# Mutating a minibinder against a MarR family regulator

The target is a MarR family transcriptional regulator from Actinomycetes.

Target sequence: MKDVVDTSALIGYRLKRAQISLRSRMDEGLRPLGLTSPQYACLELIQRRPGASSAELARAAFVTRQTMSTLLKGLVARGLVERSERACAGRAMPTGLTAEGGDLLRRASAVVREVESRMISRLSDTQVEALGEALSRCAEALSAD

Starting minibinder sequence: GPTAEDKLRAVAEAPNSFVMLEILDSFHGELDGKSLFLSQAPADGLDESNPETRRMAEEYDELFEISRIAFRRFQAMPPEEEQ

In silico complex, binder last:
């Protein structure tokens, strides 16, 4: 008989509960802005990674390259994202936010900050810092061989 | 696949928060897929007059509401006492 594990006590399940709740609140907050959570993540990454290729954005967003290409195509069609016609020679086309994309992202980021604030509202500053470090350490452990 | 009625029944009948977590995770995945379709449609020239685009938009809105209902029920469930 394998060791019995109380699944509800596993850190992994506690993480999943928090992630599901965060995603649900983000979806609710972004909907009046006409954004889905994946679209918000894409806009945010473009701002943080000016000139990134779609492949680089896909890795950063943890989605397939095909999924990122689809998201970008839709954001370009909406006038929120643009691609430079004078890309760096011979490489993937860089992406950037339009003025409209930047404005929408600013409004969406305010919503996300409010959701973040709510999520950590029952934690002290010390607990927030420790949580961030612990999560980073866990992610490193799962990424290393 | 499951109708809206089937999804609402699954939400109502979920016996504990572990099952509800899986239901919500599945709904989030389906919303992502519909969002991808709808994001691409304008670039492909498929506007709201296109029946498939209109159907997908309606299904997205419907699933979004079902997901909100599921989340509210999940919030009401005891987290550690359902095993």
């Amino acid at each position: 008989m394998k060791d019995v594990v109380d699944t509800s006590a596993l850190i992994g399940y506690r993480l999943k509960r928090a992630q599901i709740s965060l995603r649900s609140r983000m979806d609710e907050g972004l909907r009046p802005l006409g954004l889905t959570s994946p679209q918000y993540a894409c806009l945010e990454l473009i701002q943080r990674r000016p000139g990134a290729s779609s492949a680089e954005l896909a890795r950063a967003a943890f989605v397939t390259r095909q999924t990122m290409s689809t998201l970008l195509k839709g954001l370009v069609a909406r006038g929120l994202v643009e691609r430079s016609e004078r890309a760096c020679a011979g490489r993937a086309m860089p992406t950037g936010l339009t003025a409209e994309g930047g404005d929408l992202l600013r409004r969406a980021s305010a919503v996300v900050r409010e959701v973040e604030s709510r999520m950590i509202s029952r934690l002290s500053d010390t607990q927030v810092e420790a949580l961030g470090e612990a999560l980073s350490r866990c992610a490193e452990a799962l990424s290393a061989d | 696949g499951p109708t809206a009625e089937d999804k609402l029944r699954a939400v109502a009948e979920a016996p504990n928060s572990f099952v509800m977590l899986e239901i919500l995770d599945s709904f989030h995945g389906e919303l992502d897929g519909k969002s991808l379709f709808l994001s691409q449609a304008p670039a492909d020239g498929l506007d709201e007059s296109n029946p498939e685009t209109r159907r997908m938009a309606e299904e997205y809105d419907e699933l979004f509401e079902i997901s909100r209902i599921a989340f509210r029920r999940f919030q009401a469930m005891p987290p550690e006492e359902e095993q």

All structures and binding outcomes described here are computed predictions, not measurements.

## Trial 1: F64R

F64, on helix 3 of the binder, lies against the target's D27 and R31. Replacing it with arginine brings a large loss of predicted affinity. The variant has no reliably modelled pose, so its contacts cannot be read, but a positive charge beside R31 may be repelled. The starting design remains the parent sequence, the best so far and the basis for the next mutation.

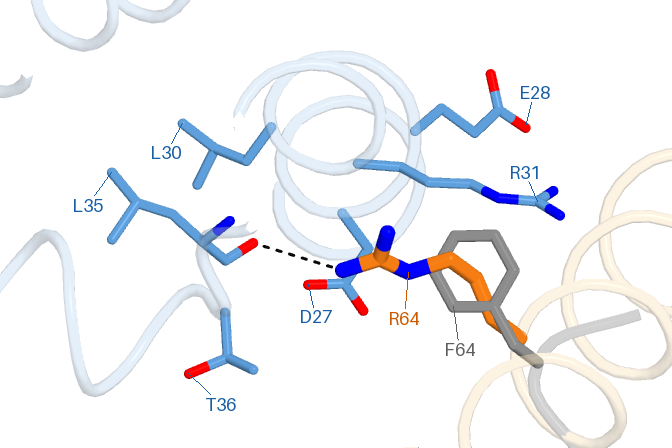
F64R near target D27, E28 and R31, with the old side chain in gray, the new one in orange and target residues in blue. Each close-up shows one of several predicted models, with close polar atoms joined by dashes; the text counts only contacts that most of the models share.

## Trial 2: L24M

The binder's L24, on helix 2, rests on target I20. The L24M variant is predicted to be a worse binder than the parent sequence and is dropped. Methionine still meets I20, so the contacts do not explain the loss, though a branched, less flexible side chain may fit better.

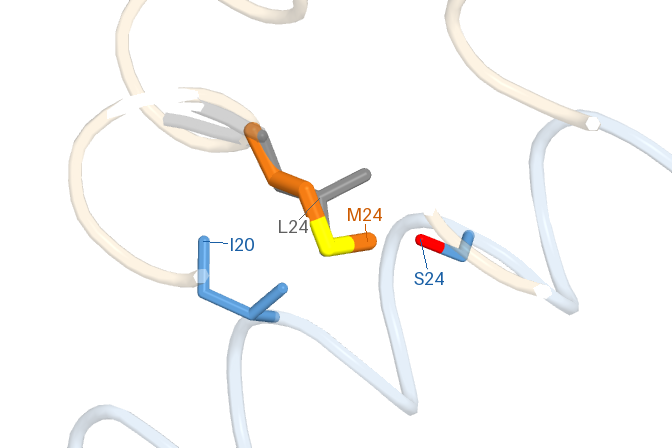
L24M beside target I20 and S24.

## Trial 3: F71L

F71, on binder helix 3, covers target S21, S24 and R25. Modelling F71L suggests poorer binding, so phenylalanine stays. Leucine reaches S24 and R25 but not S21. Binder H28 gains packing against target S24, and binder Q75 a hydrogen bond to R25, yet these apparently cannot replace the broad aromatic ring.

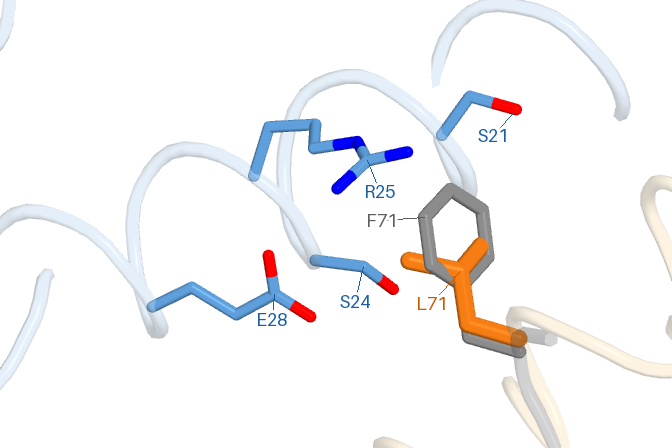
F71L with target S21, S24, R25 and E28.

## Trial 4: V19A

V19 sits on binder helix 2 and makes no lasting contact with the target. When it is trimmed to alanine, predicted binding improves, and V19A enters the parent sequence. Alanine makes no lasting contact either, so the interface offers no direct explanation. It favors helices more than valine does and may stabilize helix 2.

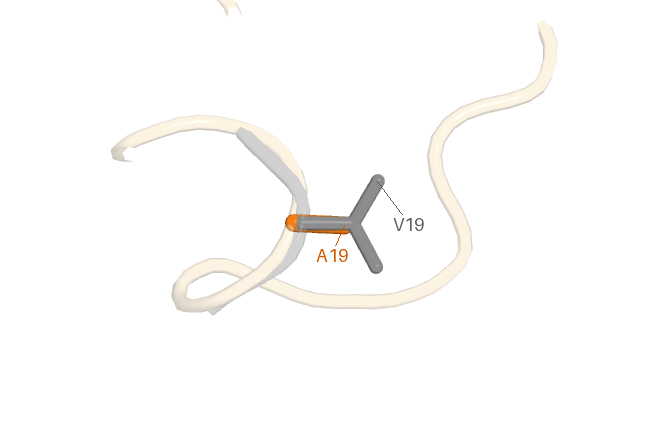
V19A, with no target residue close enough to be drawn.

## Trial 5: S67Q

S67, on binder helix 3, has no consistent partner on the target. S67Q is predicted to leave binding essentially unchanged and is not kept. The longer, neutral glutamine only grazes target S24, probably too lightly to matter.

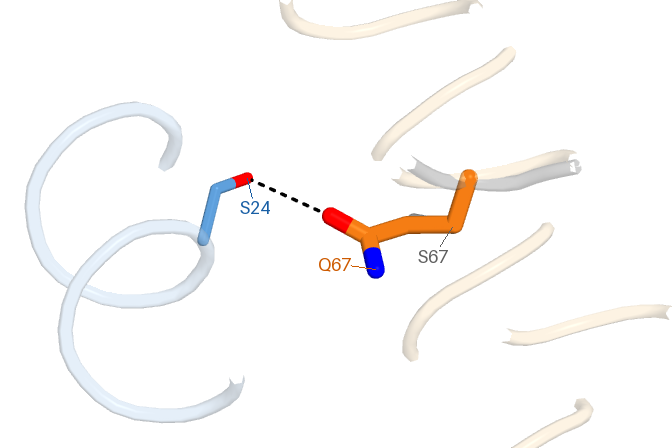
S67Q beside target S24.

## Trial 6: S67K

The same unengaged serine now becomes lysine. The result is a gain in predicted affinity, and S67K joins V19A in the parent sequence. K67 forms a salt bridge with target D27, while binder D32 loses its packing against target P38. Since glutamine adds length without benefit, the complementary charge is the likely source of the gain.

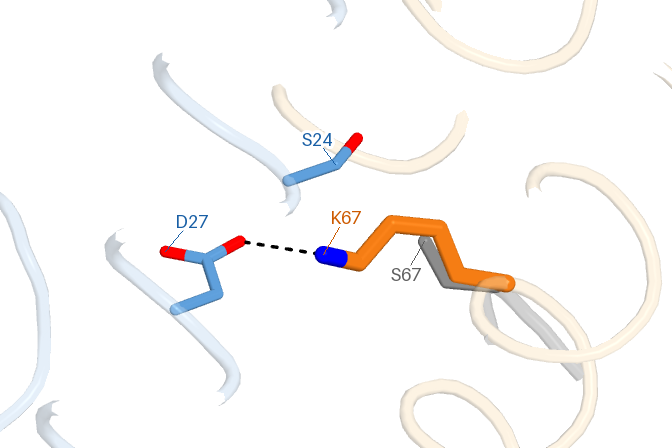
S67K with target S24 and D27.

## Trial 7: D32E

D32, on binder helix 2, forms a salt bridge with target R23. The D32E variant is expected to bind less well than the parent sequence and is set aside. Glutamate keeps the bridge and touches target P38. Elsewhere, target K16 trades its salt bridge with binder D25 for one with binder E22, and binder S35 loses its hydrogen bond and packing with target T36. The extra methylene may shift how the helix sits.

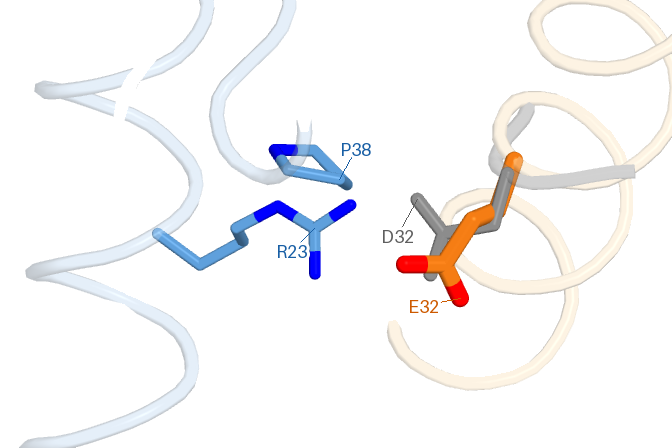
D32E with target R23 and P38.

## Trial 8: P42M

P42, farther along binder helix 2, only brushes target A77. The calculation for P42M suggests better binding, and the mutation is carried forward with V19A and S67K. Methionine lies against target A77 and R78. Binder S39 replaces binder Q40 against target T70, and binder S35 lets go of target T36, so that contact is evidently dispensable. The gain may reflect added nonpolar packing, removal of a proline from a helix, or both.

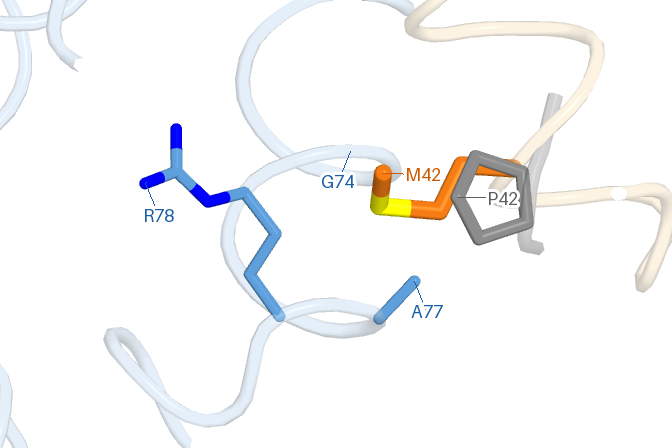
P42M near target G74, A77 and R78.

## Trial 9: F64R

F64R is tried on the updated parent sequence, where binder F64 still lies against target D27 and R31. Predicted binding deteriorates, and phenylalanine is retained. This time the contacts can be read: R64 touches R31, bringing like charges together, and binder D61 loses its salt bridge to R31. This supports the repulsion proposed in trial 1.

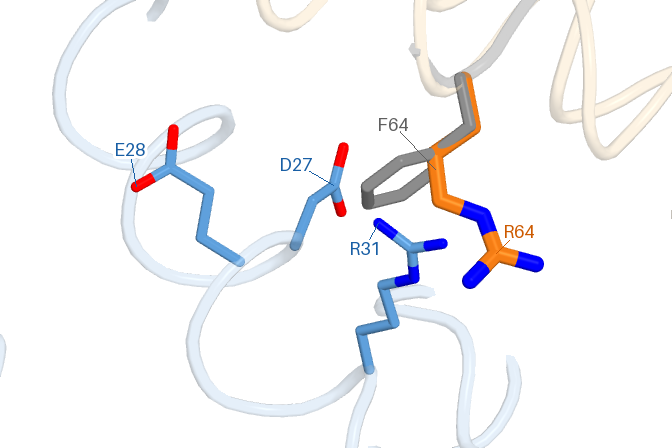
F64R with target D27, E28 and R31.

## Trial 10: Q75N

Q75, on binder helix 3, makes glancing contact with target R25. Q75N leaves modelled binding about where it was and is not adopted. Asparagine touches R25 just as lightly, which suggests a peripheral position. The hydrogen bond from binder S17 to target Y13 disappears without evident cost.

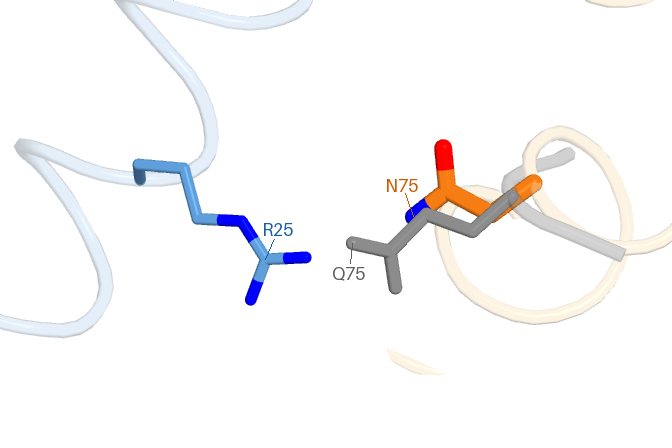
Q75N beside target R25.

## Trial 11: F18I

F18, early in binder helix 2, rests against target T7 and Y13. With isoleucine in its place, predicted affinity is on a par with that of the parent sequence, which stays as it is. I18 meets the same residues, so this patch does not seem to require an aromatic ring.

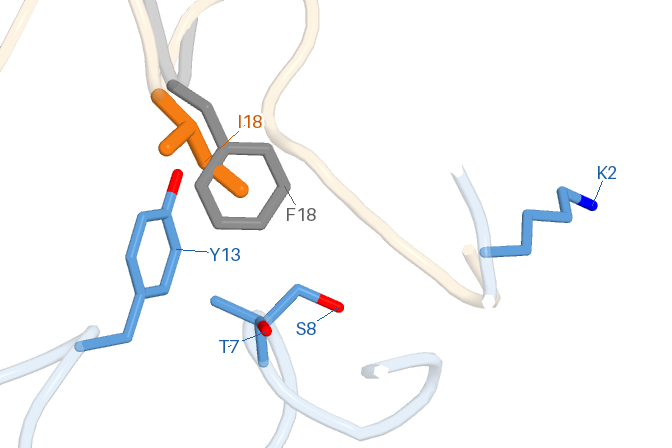
F18I with target K2, T7, S8 and Y13.

## Trial 12: E80I

E80, in the binder's C-terminal loop, skims target S8 and Y13. The E80I variant is predicted to bind about as well as the parent sequence and is not kept. Isoleucine settles against S8, but a small contact from a presumably mobile tail may be worth little.

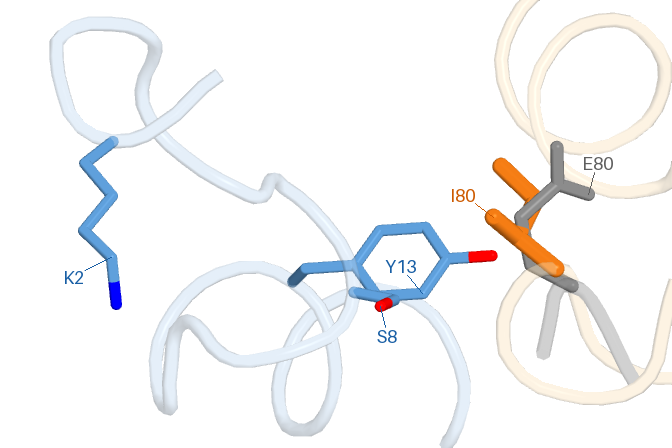
E80I near target K2, S8 and Y13.

## Trial 13: F18Q

Binder F18, lying against target T7 and Y13, now becomes polar glutamine. Modelling suggests roughly unchanged binding, and F18 stays. Q18 makes only faint contact with those residues. Together with F18I, this implies that packing here contributes little.

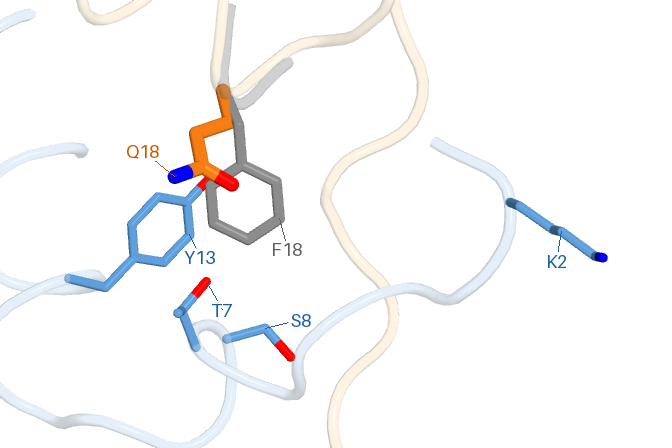
F18Q with target K2, T7, S8 and Y13.

## Trial 14: Q83D

Q83, at the tip of the binder's tail, lightly touches target K2. With Q83D, predicted binding holds steady, and the parent sequence is unchanged. Aspartate could in principle pair with the lysine, but it finds no stable partner, perhaps because both lie at flexible chain ends.

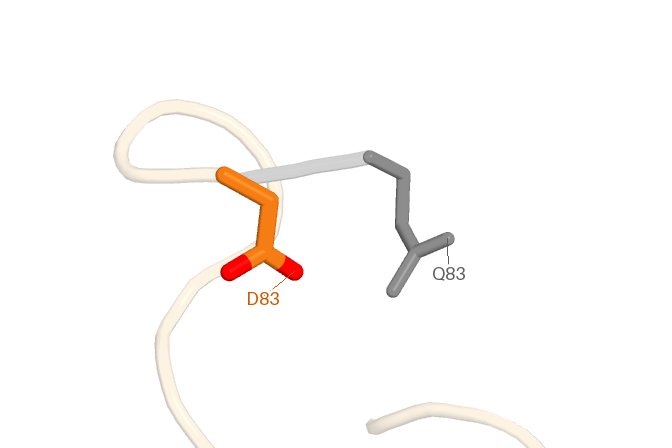
Q83D, with the old binder laid onto the new pose and no target residue close enough to be drawn.

## Trial 15: F64E

Glutamate replaces binder F64, the ring that spans target D27 and R31. F64E is predicted to weaken binding and is discarded. E64 still touches R31 but sits near the like charge of D27, and new packing of binder Y60 on target T36 does not compensate. Because this patch carries both charges, a side chain of either sign probably meets repulsion that the neutral ring avoids.

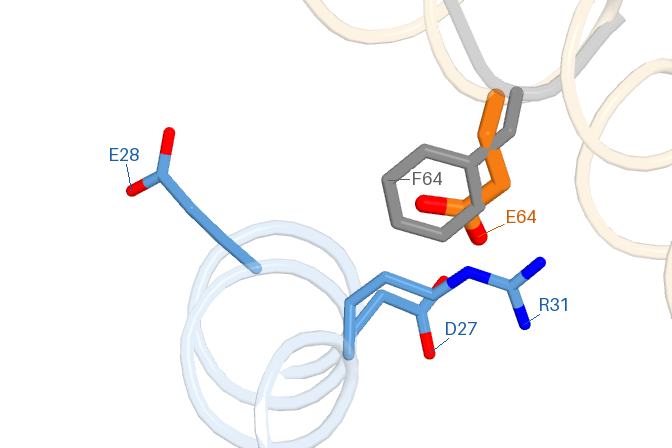
F64E with target D27, E28 and R31.

## Trial 16: Q83M

The binder's terminal Q83, in faint contact with target K2, becomes methionine. Predicted affinity is about equal, so the mutation is not retained. M83 finds no lasting contact, while binder S17 loses its hydrogen bond to target Y13 and binder F18 leaves target T7. This edge of the interface appears tolerant of change.

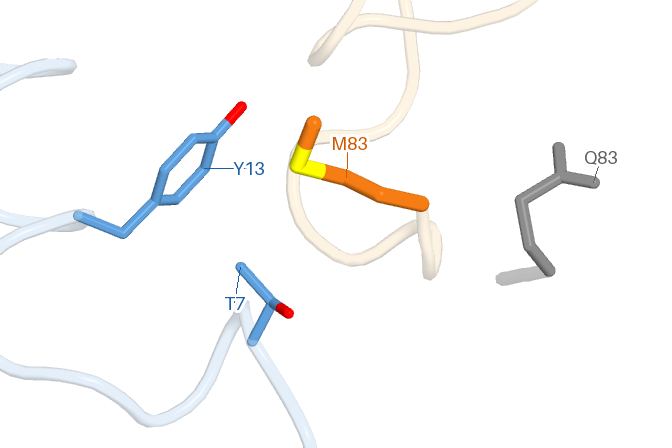
Q83M with target T7 and Y13, the old binder laid onto the new pose.

## Trial 17: S39L

S39, on binder helix 2, sits against target T70. The S39L variant is computed to be about as good a binder as the parent sequence, which keeps its serine. Leucine contacts target Q39, L71 and G74, and binder S35 gains a hydrogen bond to target Q39. These additions may merely offset giving up T70; more contacts need not mean a better design.

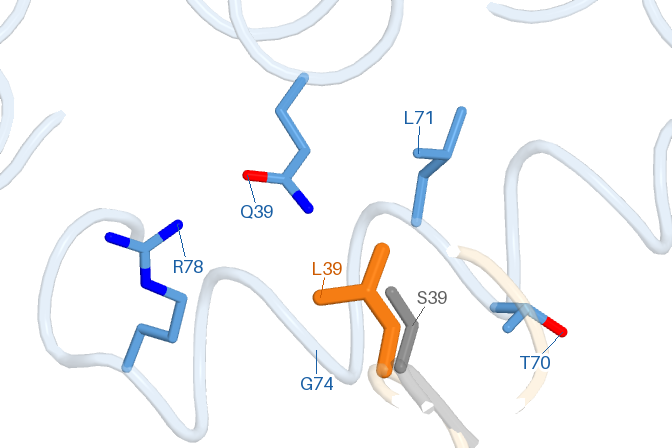
Binder mutation S39L among target Q39, T70, L71, G74 and R78.

## Trial 18: L24I

Binder L24, resting on target I20, is exchanged for its isomer isoleucine. L24I leaves predicted binding much the same and is not adopted. I24 keeps the I20 contact, although binder S39 comes away from target T70. Set beside L24M, the result suggests that this site prefers a branched hydrophobic side chain.

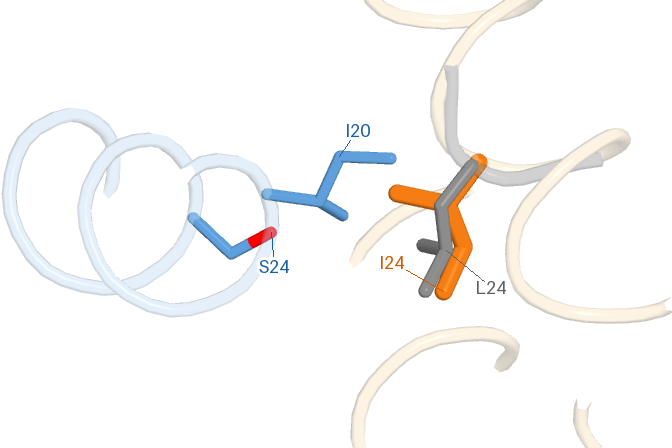
L24I beside target I20 and S24.

## Trial 19: S17D

S17, on binder helix 2, forms a hydrogen bond with target Y13. S17D gives no clear change in predicted affinity, so serine remains. Aspartate preserves the hydrogen bond and adds a salt bridge to target R17. The cost of stripping water from the charges may cancel their attraction.

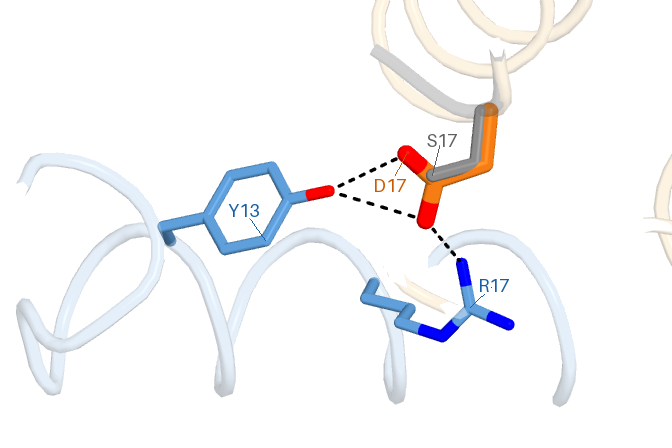
S17D with target Y13 and R17.

## What the predictions favor

The best design carries V19A+S67K+P42M. It has a confidently modelled interface and is predicted to bind far better than the starting design.

Final sequence: GPTAEDKLRAVAEAPNSFAMLEILDSFHGELDGKSLFLSQAMADGLDESNPETRRMAEEYDELFEIKRIAFRRFQAMPPEEEQ

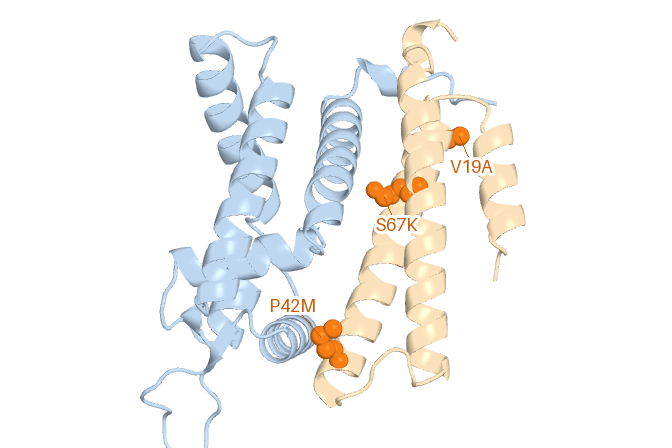
The final complex, with the target in pale blue, the binder in pale orange and the side chains changed by V19A+S67K+P42M as orange spheres.

The predictions favor a binder that engages this target with two helices. On helix 2, binder L21, L24, D25 and H28 gather around target I20, and binder L36 meets target T67, T70 and L71. Of these binder positions only 24 is tested, and it favors leucine or isoleucine over methionine. Position 32 does better with aspartate than glutamate opposite target R23, and position 42 with methionine than proline against target A77 and R78. Alanine is preferred to valine at position 19, despite having no steady target contact.

On helix 3, the predictions favor phenylalanine at position 64 across target D27 and R31, lysine at 67 to pair with D27, and phenylalanine at 71 to cover target S21, S24 and R25. They argue against a charge of either sign at 64 and against shrinking 71 to leucine. The mutations tried at binder positions 17, 18, 39, 75, 80 and 83 make little difference, even when they add contacts. Predicted binding depends more on matching shape and charge along the target helix from I20 to R31, and may benefit from packing near target A77 and R78.